Q: The target is a transferase from Bacillota: MLAVKKAALFIGTIKRNSGEVEMKYIRKILLSGTLFFNKWFFIFLNFRNSTRISRSVKMKNINNIELGEKSRIRDRVYLYSYRDGKIILGKNVTIEDYVILEALNKSIEIGDNSTVNQFSIFRSWGDIKIGNGVRIGPHVQIMAMNHIFTNSDKYIYQQGIEGSGIEIGNNVWIGGNVTILDGVKIGDNCVIGAGSIVVKNIEENSLAVGNPAKIIKKLNFYI

The starting minibinder is: MTEEEREAAAAALIELLKEAGEMRKYYTENGDEGGPMTEEEQVEFAAMMVQMVLNVLEPDVTLDDAKDLVLENAPGFSPEAVAAIRARR

Structure prediction before any mutation:
């Protein structure tokens, strides 16, 4: 189980000179592995990593959720994993109030030092991969999924879902009320203006705005 | 399980239960939605602590023995929690 592996890695950072007998039993208590895993145990394991999870957070398939140290999951956030989908957050990640992360089929990965602001929703039928130092504004929709509608003999709901995924690089600022559609790759060091609809790739070091979003300026980052 | 092993396991368990107590205090005093735990939260938190006790169990150690060690060595439990644990024996 992913959470048990995380507890083992955390315990492995305990210094040896704190007493091998004590560390042995701490590992035994946390890693015996035959017991039911509940929300408070998950919160406790992460609390020991300086990660804080609000009491009002809702989670589904907790074994598929991994949080890095020094992270913060704010009020009424939903972390829902379905099928084989995983939710993996790096170190020092902040998920603000009312954010919904739904790993519907594939995974959602958010890199270190990133923030997702209030009311944003990510849905990953295909993988959503977000780099380090990313700022996601409020009310952002990252929709790595499409209903299939190519068969004119069936209703759309009868045709299934697909998703190729979405990638966002490092050091990106996504403005509020942005929508990012399936298949899009946004390069490093980009700024996406508020209210934009991103339907095509945005190359690195770009400022893009509009519906559909278009590059209006090249930026000069050296990171 | 020898008496020395039982005491060592109890010491580790007590340390973790103290840390759980500090977490409980954090969430009632400093969380975004601070305040007393609801009854459901209290039951879920207690279930977490019971899971840690159960993880101490060895082939020669009963659940009641582990509970007795916790109660004798865990000054951080509220009187209500202690009474609830004892009533289930």
């Amino acid at each position: 189980m992913l959470a048990v592996k995380k507890a083992a890695l955390f315990i492995g950072t305990i210094k040896r000179n704190s007493g091998e007998v004590e560390m042995k039993y701490i590992r035994k208590i946390l890693l015996s592995g035959t017991l039911f895993f509940n929300k408070w145990f998950f919160i406790f394991l992460n609390f020991r990593n300086s990660t804080r999870i609000s009491r009002s957070v809702k989670m589904k398939n907790i074994n598929n959720i991994e949080l890095g140290e020094k992270s913060r999951i704010r009020d009424r956030v939903y972390l829902y994993s379905y099928r084989d989908g995983k939710i993996i957050l790096g170190k020092n990640v902040t998920i603000e109030d009312y954010v919904i992360l739904e790993a519907l089929n594939k995974s959602i990965e958010i890199g270190d030092n990133s923030t997702v602001n209030q009311f944003s929703i990510f849905r990953s039928w295909g993988d959503i991969k977000i780099g380090n130092g990313v700022r996601i504004g409020p009310h952002v929709q990252i929709m790595a999924m499409n209903h299939i509608f190519t068969n004119s003999d069936k209703y759309i709901y009868q045709q299934g879902i697909e998703g190729s995924g979405i990638e966002i690089g490092n050091n990106v600022w996504i403005g509020g009320n942005v929508t990012i559609l399936d298949g899009v790759k946004i390069g490093d060091n980009c700024v996406i203006g508020a209210g934009s609809i991103v339907v095509k790739n945005i190359e690195e070091n770009s400022l893009a705005v509009g519906n559909p979003a278009k590059i209006i300026k090249k930026l000069n980052f050296y990171i | 399980m020898t008496e020395e092993e039982r005491e060592a396991a109890a010491a580790a368990l007590i340390e973790l239960l103290k840390e759980a107590g500090e977490m409980r205090k954090y969430y009632t005093e400093n969380g975004d939605e601070g305040g007393p735990m609801t009854e459901e939260e209290q039951v879920e938190f207690a279930a977490m602590m019971v899971q840690m006790v159960l993880n101490v169990l060895e082939p020669d150690v009963t659940l009641d023995d582990a509970k007795d060690l916790v109660l004798e060595n865990a000054p951080g439990f509220s009187p209500e929690a202690v009474a609830a644990i004892r009533a289930r024996r």

A: All structures and binding effects here come from computation, not measurement.

Q: What does E5->L/G34->K/E44->M/M52->V do to the binder?

A: Predicted affinity falls steeply, and no reliable complex emerges. Binder E5, G34 and E44 only graze the target, whereas M52 in helix 2 rests against target I29 and F44. The shorter valine may leave a gap, though four simultaneous replacements obscure the cause.

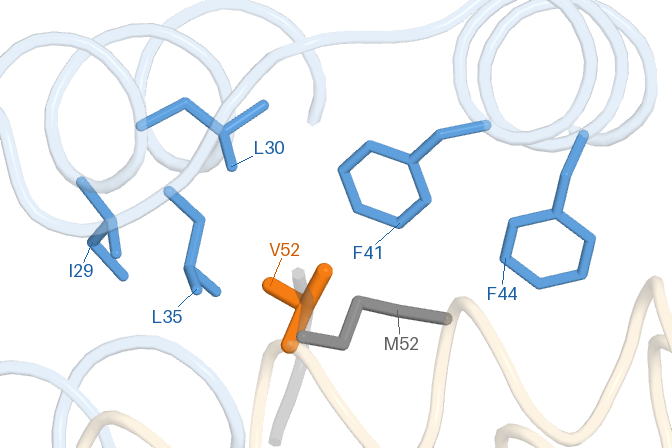
M52->V near target I29, F41 and F44, with the old side chain gray, the new one orange and target residues blue. Throughout, dashed lines are the polar contacts of just the one model drawn; the discussion ignores those that don't recur across predictions.

Q: How about A9->I/E19->Q/E41->M/E44->Y?

A: It scores far below the starting design, still the current lead. Binder A9 meets target Y25, while E19 and E41 form salt bridges with target R48 and R55, respectively. Neutralizing both glutamates plausibly hurts, but the new contacts are too uncertain to tell.

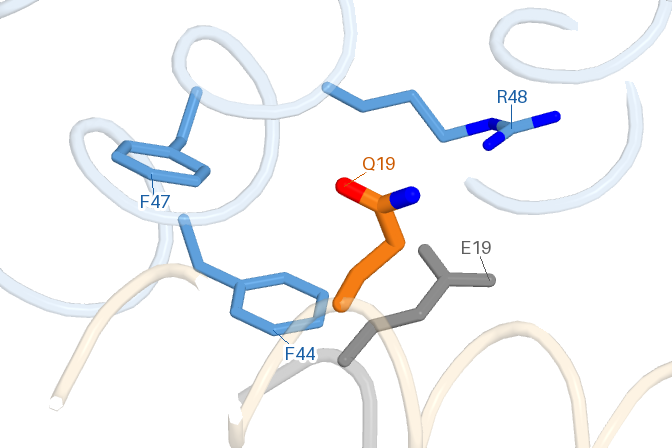
E19->Q beside target F44, F47 and R48.

Q: And E33->R/F45->A/M48->I/E58->S?

A: This is expected to be a much weaker binder, with no dependable placement. Binder loop residue E33 pairs with target R76, which arginine could repel. In helix 2, F45 and M48 both contact target W40; alanine and branched isoleucine may cover that ring poorly.

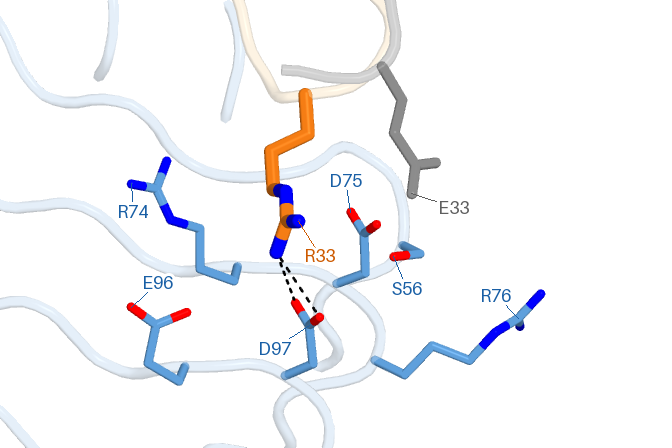
E33->R near target R74, D75 and R76.

Q: What happens with D32->N/E33->G?

A: Predicted affinity falls sharply. These binder loop residues form salt bridges with target R72 and R76, although both also lie near the acidic target D75. The variant's position is unresolved, but losing those bridges, or loosening the loop with glycine, may outweigh any relief from repulsion.

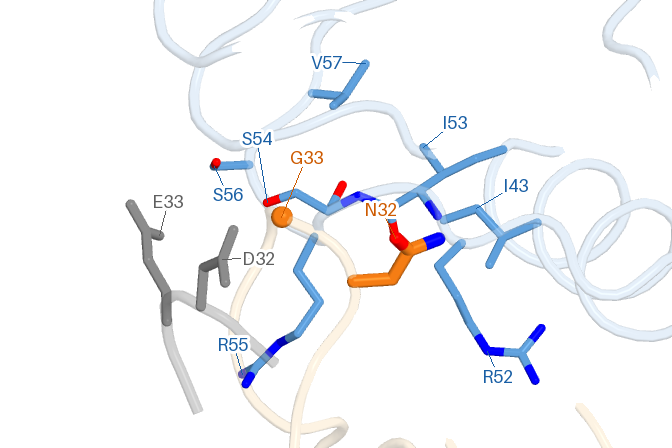
D32->N/E33->G overlaid on the earlier pose, near target R52, S54 and R55.

Q: What does a round with A20->L/Y27->W/F45->Y/E58->F give?

A: A design scoring far below the current lead. Binder A20 sits against target F44, and F45 against W40. Binder Y27 lies among target W40, I43, I53 and R55, hydrogen bonding to the I53 backbone. Larger side chains may crowd these sites, though no trustworthy structure confirms it.

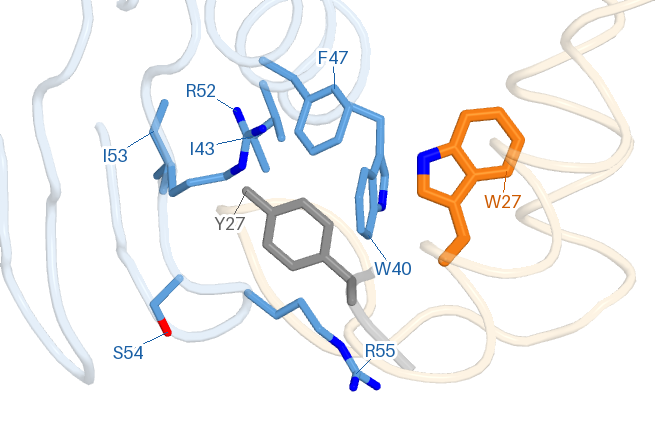
Y27->W superimposed on the earlier pose, with target W40, I43, I53 and R55.

Q: What about E5->L/L16->I/E19->D/E33->R?

A: Much weaker binding is expected, and the docking is uncertain. Binder L16 in helix 1 touches target I26, I29, L30, F44 and R48, a site that isoleucine's earlier branching may not suit. Aspartate shortens binder position 19's reach toward target R48, and the charge reversal at 33 could also contribute.

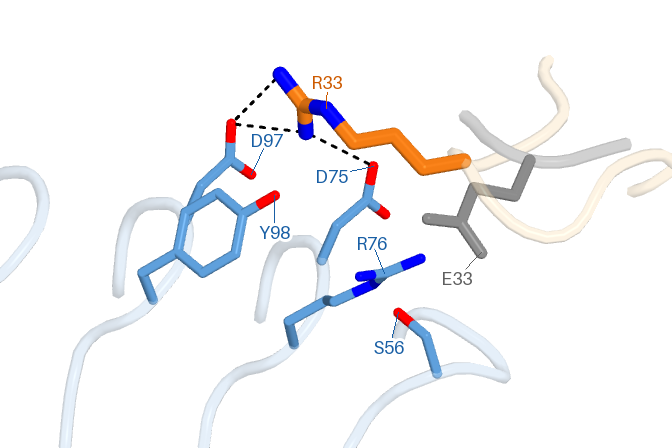
E33->R alongside target D75, R76 and D97.

Q: How does L16->K/E19->D/M48->N/N55->D fare?

A: It scores far below the current lead and has no clear binding mode. Binder L16 and M48 cover largely hydrophobic surface, the latter at target W40, F41 and F44, where charged or polar groups are probably costly to bury. Aspartate also lacks the amide with which binder N55 can donate a hydrogen bond to the target I29 backbone.

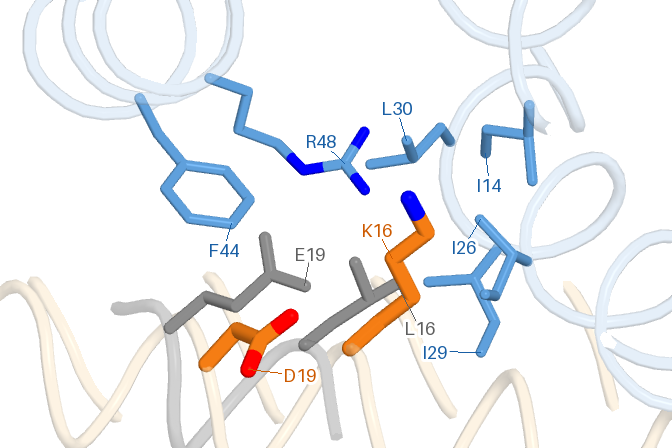
L16->K/E19->D overlaid on the earlier pose, near target I26, F44 and R48.

Q: And A12->S/D32->E/F45->I/M48->E?

A: Predicted affinity falls a long way. Binder A12 nestles against target Y25 and I26, and F45 and M48 against W40. The new arrangement cannot be trusted, but putting a carboxylate among aromatic rings is one likely penalty.

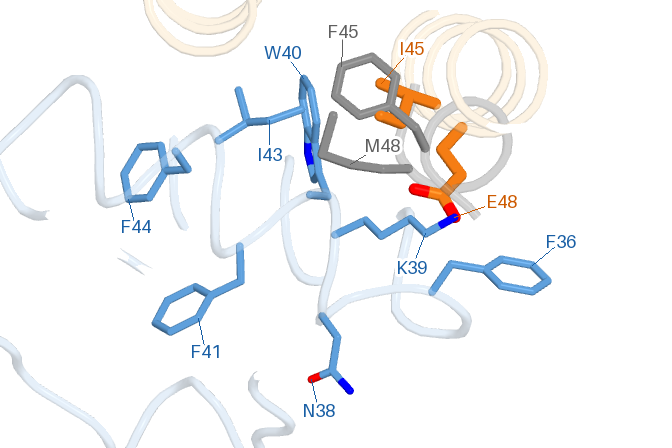
M48->E/F45->I beside target W40, F41 and F44.

Q: What comes of A9->K/R24->K/E33->D/L63->R?

A: Predicted affinity rises, and this becomes the current lead. Binder K9 keeps alanine's contact with target Y25, while positions 24 and 63 make no consistent contact before or after. The shorter D33 loses the bridge to target R76 and stays near D75. Binder N55 trades its hydrogen bond to the target I29 backbone for one to T34. These changes do not clearly explain the gain.

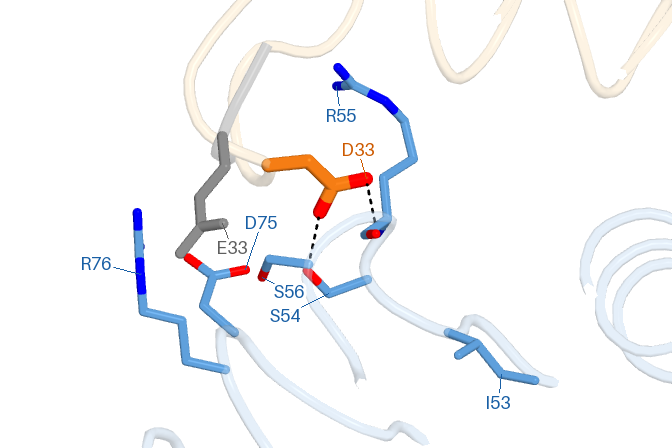
E33->D near target R55, D75 and R76.

Q: How does L16->R/E44->D/M48->N/N55->G compare?

A: It scores far below the current lead, without a credible bound structure. Binder L16 and M48 again turn charged or polar against hydrophobic target surface. Glycine removes the N55 side chain at a position that hydrogen bonds to target S32 and T34, and may destabilize helix 2.

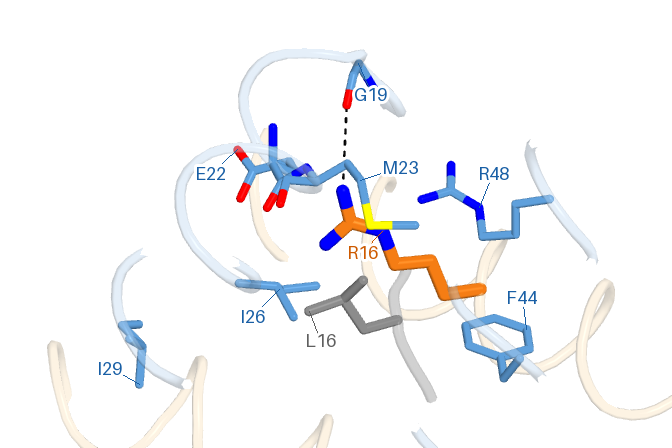
L16->R among target I26, I29, F44 and R48.

Q: What about R6->Y/E19->R/M23->R/D65->E?

A: A far weaker binder is expected. Binder E19 pairs with target R48, so arginine there invites repulsion. Binder M23 lies among target W40, I43, F44 and F47, an unlikely home for a charge. Both explanations are inferences, since the variant has no settled position.

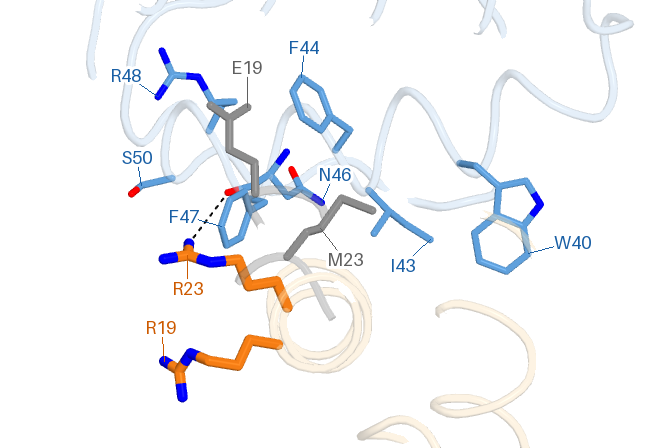
M23->R/E19->R facing target W40, F44, F47 and R48.

Q: And a round with A12->I/E19->I/Y27->L/D65->L?

A: Predicted affinity falls heavily, leaving the new contacts unknown. Isoleucine may be too bulky where binder A12 meets target Y25 and I26. The hydrophobic side chains at 19 and 27 can supply neither the salt bridge to target R48 nor the hydrogen bond to the I53 backbone.

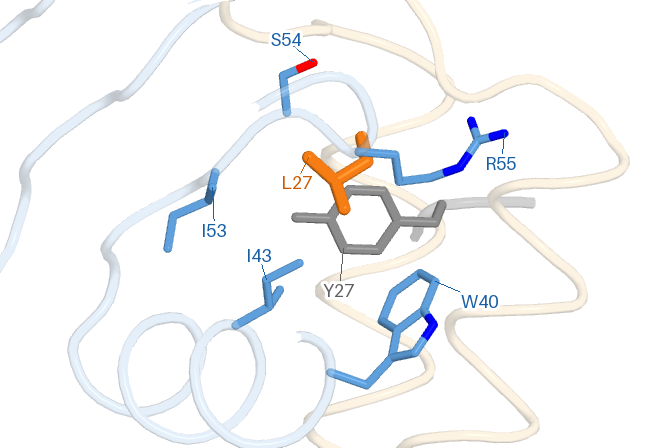
Y27->L superimposed on the earlier pose, with target W40, I53 and R55.

Q: What does M23->A/D33->E/F45->M/M48->N do?

A: It scores far below the current lead. Binder M23, F45 and M48 all touch target W40, so the replacements probably strip packing from that area, though the complex is not reliably modelled. The effect of restoring glutamate at 33 cannot be separated out.

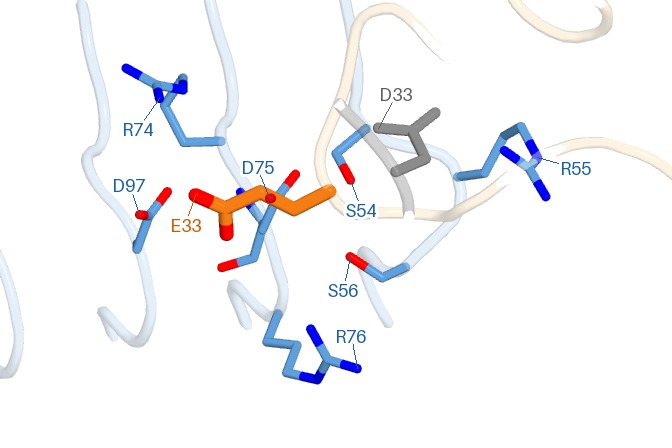
D33->E overlaid on the earlier pose, near target R55, D75 and R76.

Q: How about R6->S/T28->D?

A: This is expected to be a stronger binder and becomes the current lead. Neither helix 1 position holds a steady contact with the target, before or after. Elsewhere, binder E44 gains a hydrogen bond to target W40, while A12 loses contact with target Y25, and L16 with I29 and L30. The benefit seems indirect, and its source is unclear.

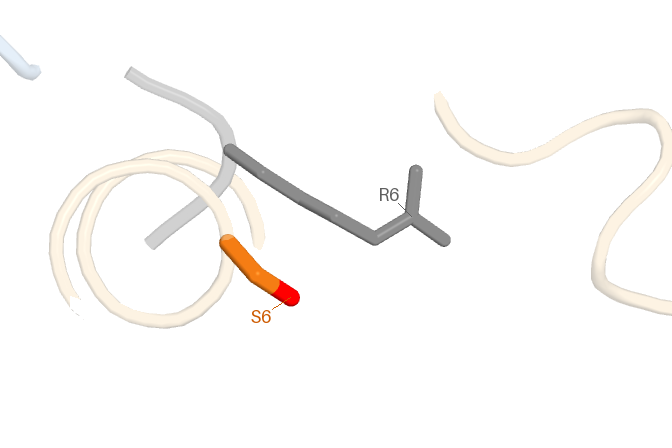
R6->S with the old binder laid onto the new pose and no target residue near enough to draw.

Q: And E5->I/L16->M/Y26->W/Y27->M?

A: Predicted affinity is about unchanged, so the current lead stays. Binder I5 loses glutamate's contact with target Y25. M16 keeps target I26 and F44, exchanging R48 for target M23 and L30. W26 retains target F47 and R52 and adds R72. M27 keeps target R55 and gains W40, but gives up I43 and the I53 hydrogen bond.

The binder also shifts, picking up contacts at target A7, F10 and I26 while shedding others at V21, I29 and W40. Gains and losses may simply cancel.

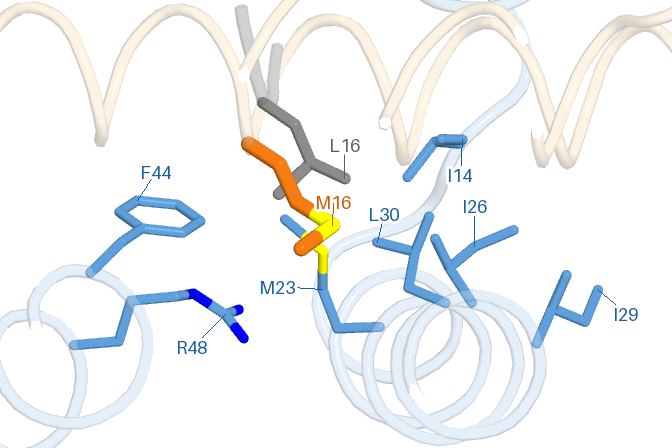
L16->M among target M23, I26, L30 and F44.

Q: Which design is best overall?

A: The one carrying R6->S/A9->K/R24->K/T28->D/E33->D/L63->R, which scores far above the start and has a confidently predicted interface. Its sequence is: MTEEESEAKAAALIELLKEAGEMKKYYDENGDDGGPMTEEEQVEFAAMMVQMVLNVLEPDVTRDDAKDLVLENAPGFSPEAVAAIRARR

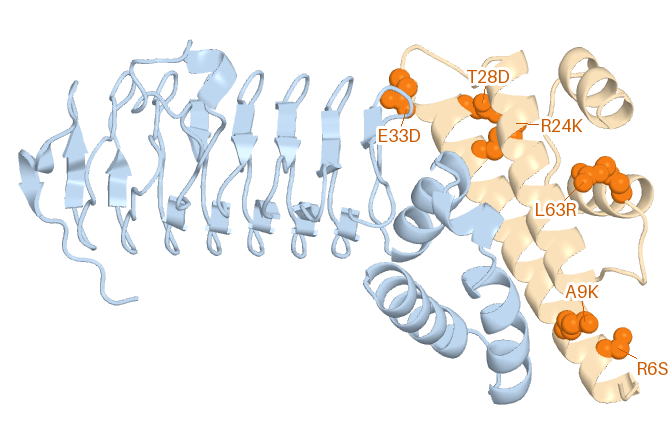
The final complex, with the target pale blue, the binder pale orange and side chains differing from the start as orange spheres.

Q: What does this target want from a binder?

A: The predictions favor a hydrophobic center. Binder M23, M37, F45, M48 and M52 cover the target's aromatic patch of W40, F41, F44 and F47. Leucine at binder 16 spans target I26 and F44, with methionine apparently tolerated. Small alanines fit at binder 8, 12 and 20, and an aromatic ring at 26 lies against target F47 and R52.

Around that center, they favor acidic side chains facing target arginines: binder E19 with R48, D32 with R72, and D33 and E41 with R55. Binder Y27 and E44 add hydrogen bonds to the target I53 backbone and W40, respectively.

They disfavor designs that put polar or charged groups at binder 16, 23 or 48, enlarge 12 or 20, or remove or reverse the charges facing those arginines. Every round combines replacements, so these preferences for individual positions remain inferences.